# Side-chain swaps in a minibinder against an M23 family metallopeptidase

Target, a bacterial M23 family metallopeptidase: MQGKVVTAFRAPDNGKPNDGIDIEVPAGTSVKAAEGGTVIYAGGGLAEFGNTVLIRHDNGLVTVYGHADALKVERNQRVNKGDVIATAGKSGKTSTPKVHFEVRKNSVPVDPSKYLQ

Starting binder: MKERLRKLFRYALTQFEGDAETGIELISILLSMALRNSNEFVRTFKRRMRKYAKNPKSPKEIRKALEDVFEDFYEEYERRERER

Backbone model:
């Protein structure tokens, strides 16, 4: 996960608390799986976050990767930590290239900084 | 808004038919993200879906029950938004 965090966890984001962090990166930057797991969603159905990947991990956590330009994985695909899953972009509602990154425990957002190590 | 949410919900229903727990997790997260509204509200929705996952029923009955849960959920969401 390389880039400058431009919006922190729970910081205001369009008038609502950020459920993750936003990381500014050049468009086209490879987005890599934070841990190994299985892709449970890869699509563009979220208006605000655009092209998004959700990965369910063996420890029960789910990671979210939003604003992608291209998706490189599909539902039910198994991935390893560090595998490229998307390229960073500006899809959805963002004016600058970035990755929206969340960690969810039991579907509830938690501070991603505790899981980026 | 409602039709986009319904599309996401139906996407998760296909996952639910393969793995109910993963499907419930998936739709809960997608609704939470799409609505940017309340994790507690979505947690209540998740709990309702689990009730149906634990009961042996035909696939048609389960789909109907979950569609009803979605409709009730969206109606509650709209009510709360009108009161803001």
């Amino acid at each position: 996960m390389q880039g400058k965090v431009v919006t922190a966890f729970r910081a205001p984001d369009n008038g609502k608390p950020n459920d993750g962090i936003d990381i500014e990166v050049p468009a086209g930057t490879s987005v890599k799986a934070a841990e190994g797991g299985t892709v449970i969603y890869a699509g563009g159905g979220l208006a605000e976050f655009g092209n998004t990947v959700l990965i369910r991990h063996d420890n029960g956590l789910v990671t979210v990767y939003g604003h992608a330009d291209a998706l490189k994985v599909e539902r039910n695909q198994r991935v390893n930590k560090g595998d490229v899953i998307a390229t960073a972009g500006k899809s959805g509602k963002t004016s600058t290239p970035k990755v929206h990154f969340e960690v969810r425990k039991n579907s509830v957002p938690v501070d991603p900084s505790k899981y980026l190590q | 808004m409602k039709e986009r949410l319904r599309k996401l919900f139906r996407y998760a229903l296909t996952q639910f038919e393969g793995d109910a727990e993963t499907g419930i997790e998936l739709i809960s997260i997608l609704l939470s993200m799409a609505l940017r509204n309340s994790n507690e509200f979505v947690r209540t929705f998740k709990r309702r879906m689990r009730k149906y996952a634990k009961n042996p029923k035909s696939p048609k009955e389960i789909r109907k029950a979950l569609e009803d849960v979605f409709e009730d959920f969206y109606e509650e969401y709209e009510r709360r938004e009108r009161e803001r």

All structures and outcomes described here are model predictions, not experimental results.

## Helix 2 and the target's Ile40 and Ala47

Under L26A and A34Q, binding was predicted to be worse than for the starting binder, the first reference. In binder helix 2, Leu26 had rested against the target's Ile40 and Tyr41, whereas alanine reached only Ile40. The binder's Gln34 added a hydrogen bond to the backbone of target Ala47, apparently too little to offset the thinner hydrophobic contact.

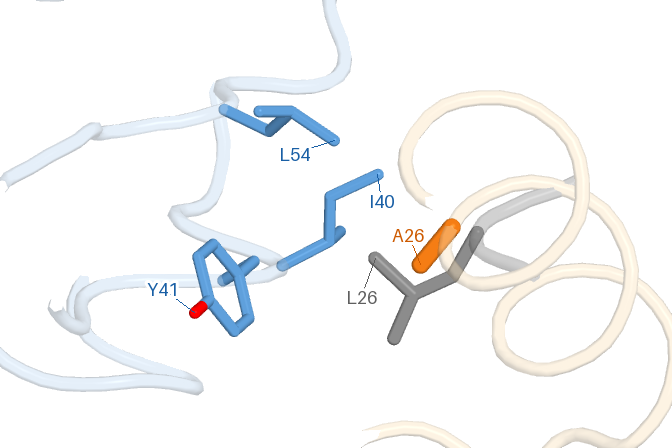
L26A beside target Ile40, Tyr41 and Leu54, with the old side chain in gray, the new in orange and target residues in blue. Here and below, any dashes link polar atoms that lie close in one sampled model; the discussion ignores those that don't recur across predictions.

The binder with G18L and A34Q was predicted to outbind the reference. Its Gln34 again bonded to the target's Ala47 backbone, where alanine had only grazed target Leu46. Its Leu18, in helix 1, merely brushed target Asn76, though replacing glycine may steady a helix. Neither swap was tested alone. Both were carried forward in the new reference.

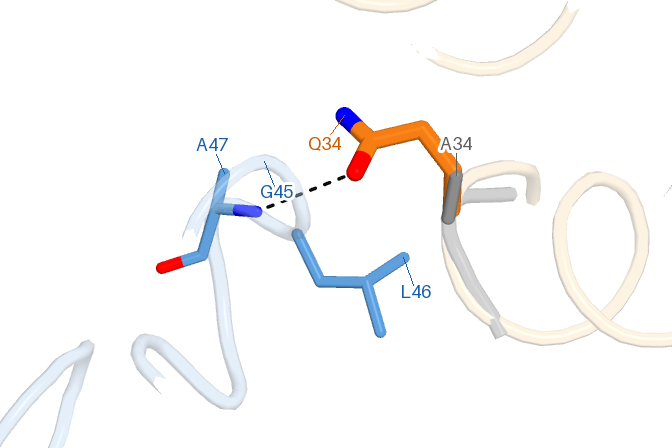
A34Q with the target's Gly45, Leu46 and Ala47.

## Helix 1 and the target's Arg75

The design with A12V, Q15S and T22M behaved in the model as a weaker binder. The binder's Gln15 had lain against target Arg75 and hydrogen-bonded to Asn76; serine, probably too short, lost that bond and scarcely reached Arg75. Binder Met22, in helix 2, kept threonine's contact with target Ile40 and added Arg56, while binder position 12 stayed off the interface.

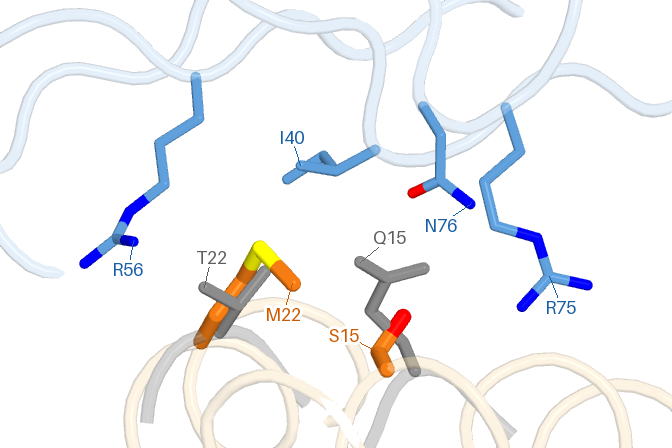
T22M and Q15S with the target's Ile40, Arg56, Arg75 and Asn76.

For A12V, A20P and T44K, binding was expected to be weaker than the reference's. None of these positions held a lasting target contact before or after, so direct contacts did not explain the result. Valine and proline can be awkward in helices, and a small distortion might explain why the binder's Thr14 and Gln15 no longer leaned on target Arg75.

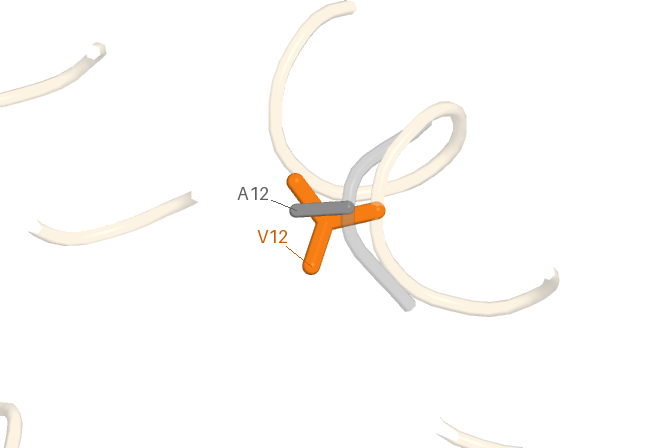
A12V, with no target residue near enough to be drawn.

Under R4N, T14I and T22E, predicted binding was much worse. The binder's Arg4 had hydrogen-bonded to the backbone of target Gly45 and lain along Gly45 and Ala47; the shorter asparagine lost all of this. Binder Ile14 still met target Arg75, but neighboring Gln15 lost its hold. Binder Glu22 traded target Ile40 for a salt bridge with Arg56, which did not rescue the combination.

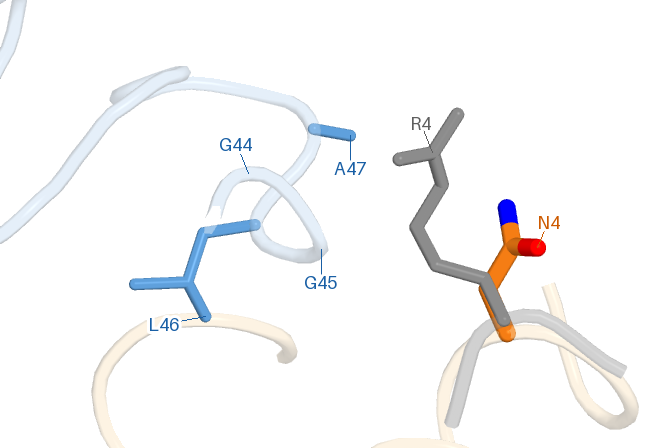
R4N with the target's Gly44, Gly45, Leu46 and Ala47.

## Helix 2 and the target's Arg56, Arg104 and Ser107

The binder with S28A, L31F and Y52E was predicted to outperform the reference. Its Ala28 only skimmed target Ser107, as serine had, and its positions 31 and 52 stayed clear of the target. Binder Lys46, in helix 3, gained a hydrogen bond to Ser107. The contacts explained little, though alanine's helix preference may have helped. All three swaps were carried into the new reference.

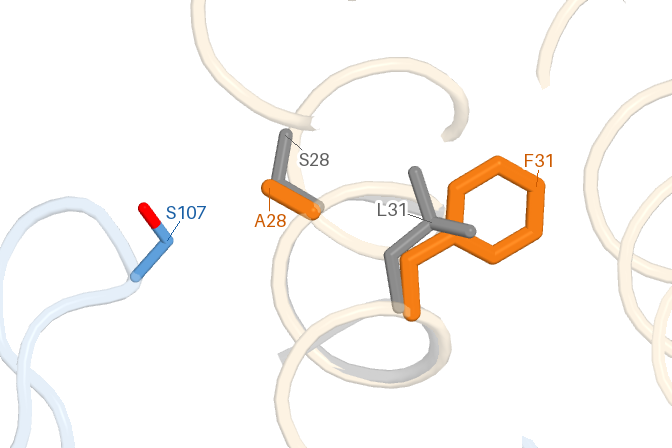
S28A and L31F with the target's Ser107.

The design with Q15M, E25K and M33Q was modelled as a far poorer binder, and no reliable bound arrangement emerged. In the reference, binder Gln15 had hydrogen-bonded to target Arg75 and Asn76, binder Glu25 had formed a salt bridge with target Arg56, and binder Met33 had nestled against target Leu46, Phe49 and Val64. Removing a polar group, reversing a charge and making a hydrophobic contact polar could each have contributed.

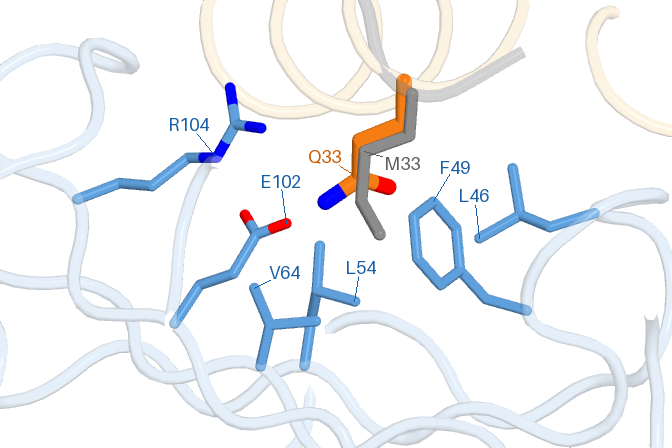
M33Q, laid onto the reference's pose, with the target's Leu46, Phe49, Leu54, Val64, Glu102 and Arg104.

For Q15E, S32N and R36E, binding was expected to be weaker than the reference's. Binder Glu15 formed a salt bridge with target Arg75 but lost the bond to Asn76, perhaps because glutamate, unlike glutamine, has no side-chain hydrogen to donate. Binder Asn32 kept serine's hydrogen bond to target Arg104, and the binder's loop position 36 remained marginal, near target Lys16.

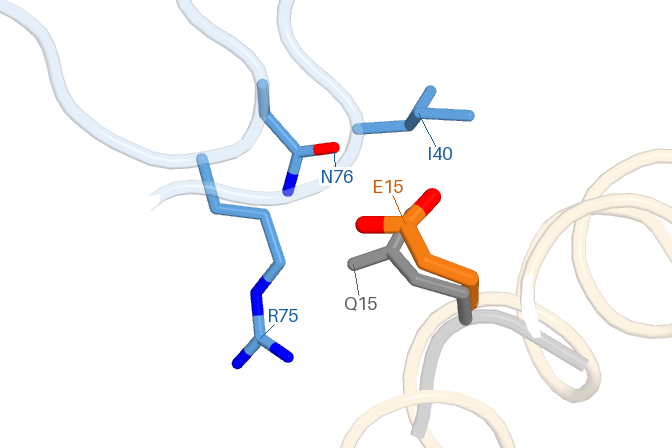
Q15E with the target's Ile40, Arg75 and Asn76.

Under D19T and I62L, predicted binding was far worse. Asp19, in the loop before binder helix 2, had only brushed target Arg56, and threonine lost even that. Binder position 62, in helix 4, lay off the interface throughout. These changes hardly explained so large a drop, but binder Tyr11 and Gln15 lost hydrogen bonds to target Arg75, suggesting a shift in how the helices sat.

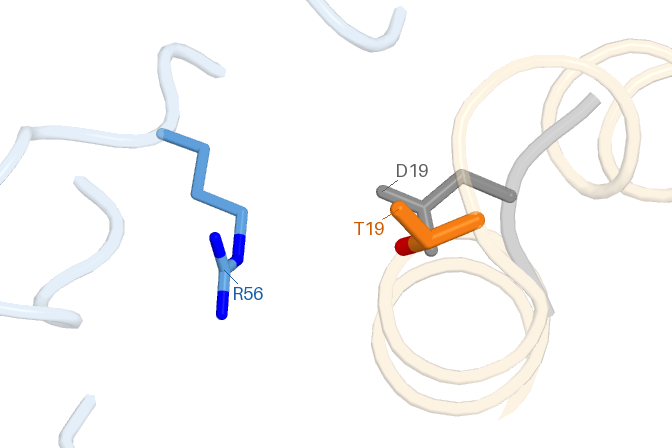
D19T with the target's Arg56.

The binder with S32L and R43M was predicted to underperform the reference. Its Ser32 had hydrogen-bonded to target Arg104; leucine could not, and leaned on target Ser107 instead. Binder Met43, in helix 3, made only a glancing new contact with target Asn106 and Ser107. The lost bond was a plausible cost, although binder Gln15 also lost its bond to target Arg75.

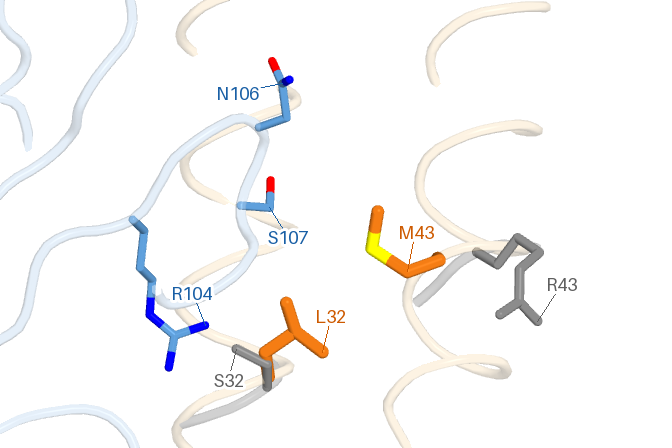
S32L and R43M with the target's Arg104, Asn106 and Ser107.

## The binder's side chains around target Ile40

The design with L26A and S32L was modelled as a much weaker binder. Its Ala26 still touched target Ile40, with less hydrophobic surface to offer, and its Leu32 again exchanged target Arg104 for Ser107. Binder Glu25 gave up its salt bridge with target Arg56 and bonded to Ser107, hinting that helix 2 had settled differently.

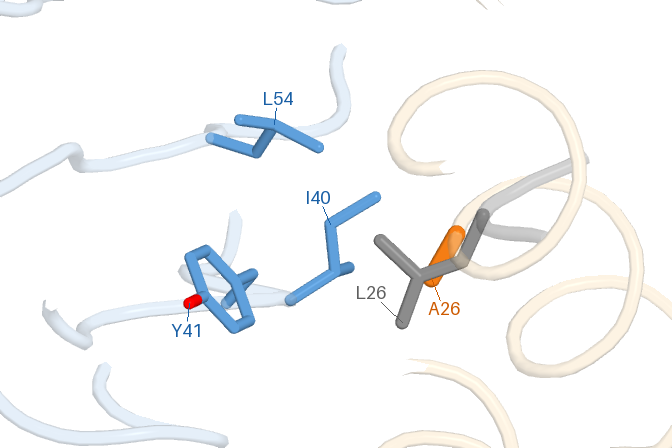
L26A with the target's Ile40, Tyr41 and Leu54.

For L26A and R50L, binding was expected to be weaker than the reference's. Binder position 50, in helix 3, stayed away from the target, and Ala26 retained leucine's contact with target Ile40. Binder Arg36 gained a salt bridge with target Asp13, while binder Gln15 lost its bond to Arg75. The recurring decline with Ala26 suggested that side-chain bulk mattered there.

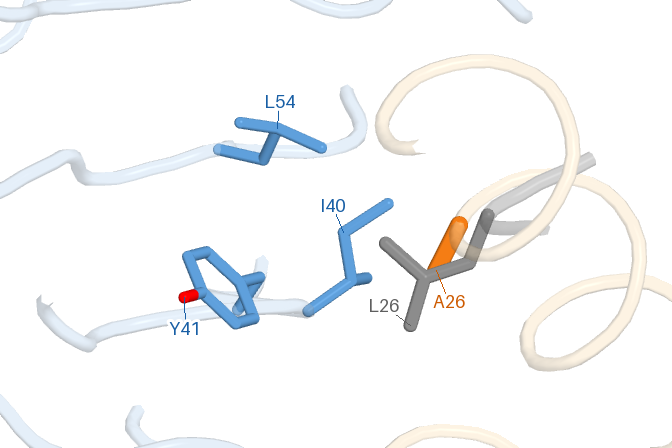
L26A beside the target's Ile40, Tyr41 and Leu54.

Under T22Q, S32L and Q34A, predicted binding was far worse. Binder Thr22 had both touched target Ile40 and hydrogen-bonded to Arg56, whereas glutamine merely lay against Arg56. Binder Leu32 lost the bond to target Arg104, and binder Ala34 lost the bond to the target's Ala47 backbone. Polar links thus vanished along helix 2, probably with a cumulative cost.

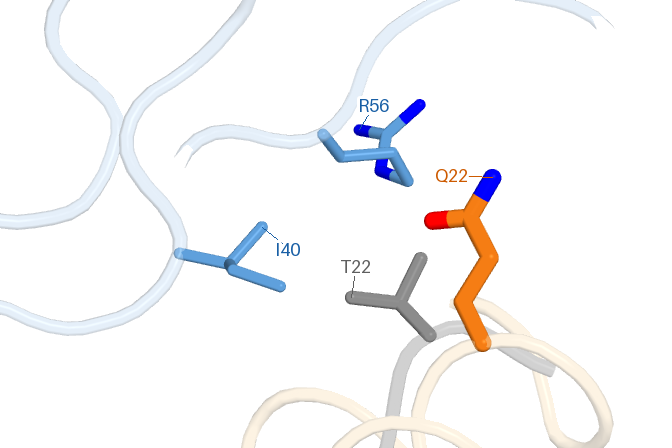
T22Q with the target's Ile40 and Arg56.

The binder with G23K and L26A was predicted to fall far short of the reference. Its position 23 made no lasting target contact as glycine or lysine, and its Ala26 still met target Ile40. The contacts left the size of the drop unexplained. Lysine may have crowded the binder's own helices while alanine left a gap.

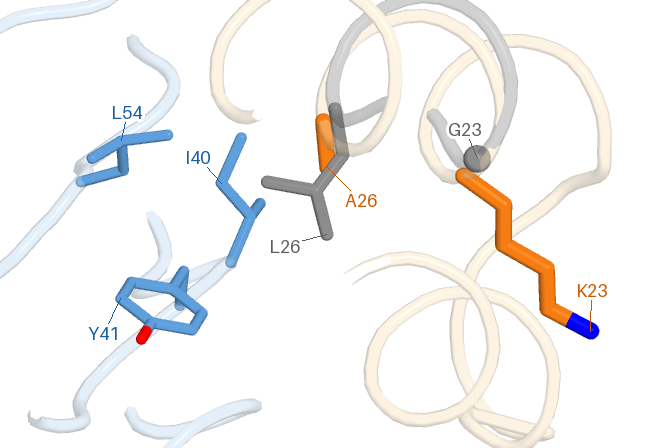
L26A and G23K with the target's Ile40, Tyr41 and Leu54.

The design with Q15N, L26K and L30Q behaved in the model as a severely compromised binder. Its shorter Asn15 held target Arg75 but missed Asn76. Its Lys26 touched target Ile40 and Tyr41 and bonded to the Ile40 backbone, yet brought a positive charge near Arg75. Its Gln30 kept leucine's contacts with target Tyr41 and Leu46. Burying polar groups on this hydrophobic patch was probably costly, even with the contacts preserved.

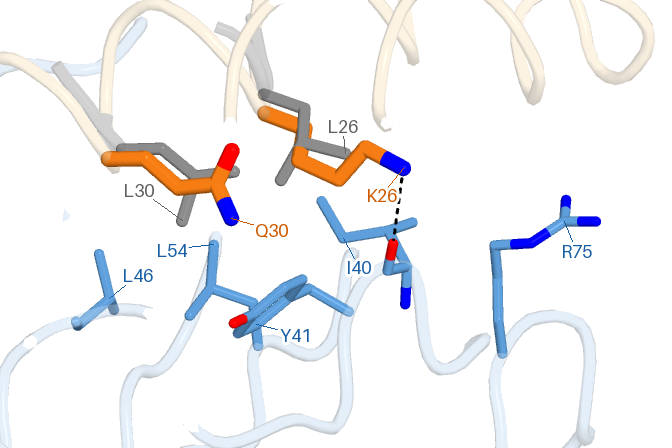
L26K and L30Q with the target's Ile40, Tyr41, Leu46, Leu54 and Arg75.

## The target's Phe49 patch and Arg56 edge

For Y11M, M33I and Q34N, binding was expected to be much weaker than the reference's. Binder Met11 stayed against target Tyr41 and Arg75 but lost tyrosine's hydrogen bonds to Arg75 and the Ala42 backbone. Binder Ile33 met target Leu46 and Phe49 without reaching Val64, and binder Asn34 no longer bonded to target Ala47. Each replacement seemed to lack the original's reach.

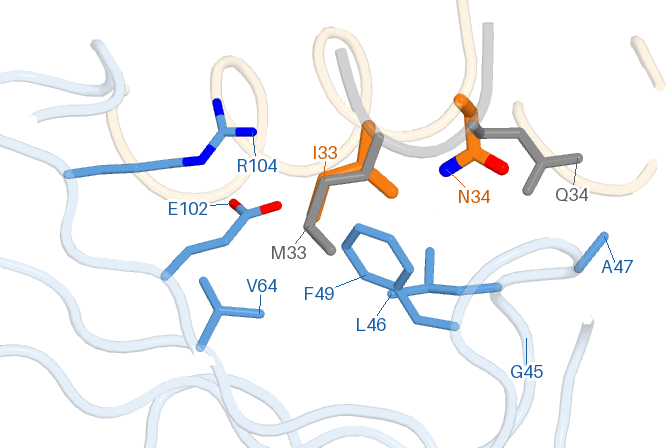
M33I and Q34N with the target's Gly45, Leu46, Ala47, Phe49, Val64, Glu102 and Arg104.

Under Q15M, E25Q and M33Y, predicted binding was far worse. Binder Met15 touched target Ile40 and Arg75 without glutamine's hydrogen bonds. Binder Gln25, now neutral, left target Arg56 and Val62 for Asn106. Binder Tyr33 bonded to target Glu102 and touched Arg104, but lost Val64. Its ring may have fitted poorly, since binder Gln34 next door also lost its bond to target Ala47.

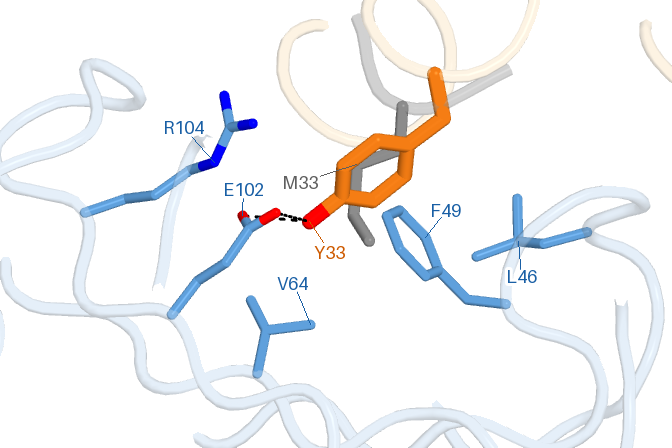
M33Y with the target's Leu46, Phe49, Val64, Glu102 and Arg104.

The binder with T22M and E83A was predicted to roughly match the reference, which was retained. Its Met22 lay against target Ile40 and Arg56 without threonine's hydrogen bond, while binder Asp19 gained a salt bridge with Arg56. Binder position 83, in helix 4, stayed off the interface. Methionine's tolerance here suggested that the other swaps had caused the decline in the earlier T22M design.

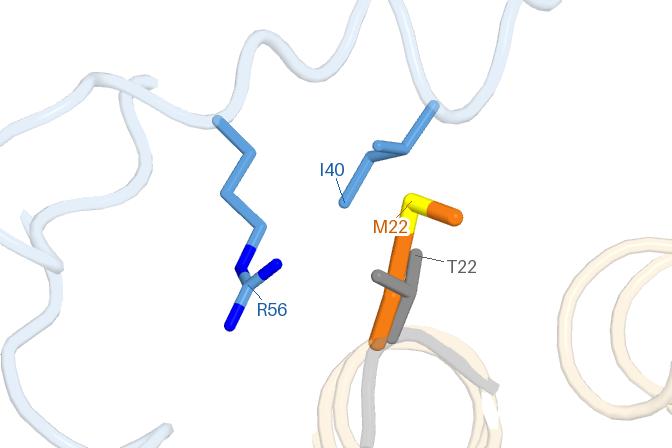
T22M with the target's Ile40 and Arg56.

## The whole interface

The best design carried G18L, S28A, L31F, A34Q and Y52E. It was predicted to bind far better than the starting binder, with a confidently modelled interface.

Final binder: MKERLRKLFRYALTQFELDAETGIELIAILFSMQLRNSNEFVRTFKRRMRKEAKNPKSPKEIRKALEDVFEDFYEEYERRERER

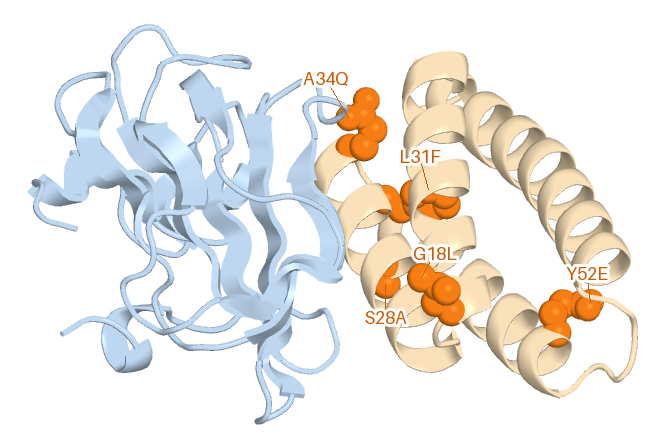
The final complex, with the target in pale blue, the binder in pale orange and side chains that differ from the start as orange spheres.

The predictions favored a hydrophobic center: the binder's Leu8, Leu26, Ile29, Leu30 and Met33 covering the target's Ile40, Tyr41, Leu46, Phe49, Leu54, Val62 and Val64. Binder Leu8 and Ile29 were never varied. Position 26 appeared to need nonpolar bulk, and position 33 a long, flexible hydrophobic chain.

Around that center, they favored polar side chains of the right reach. The binder's Arg4, Tyr11 and Gln34 bonded to the target backbone between Ala42 and Ala47. Binder Gln15 engaged target Arg75 and Asn76, acidic Glu25 paired with target Arg56, and small Ser32 bonded to target Arg104. Binder position 22 accepted threonine or methionine, both of which touched target Ile40.

Because swaps came in groups, single-position preferences remained inferences. The predictions argued against shrinking or polarizing the hydrophobic center, placing lysine near the target's arginines, and giving up the surrounding hydrogen bonds. New salt bridges did not guarantee better predicted binding, and swaps away from the interface could not be assumed harmless.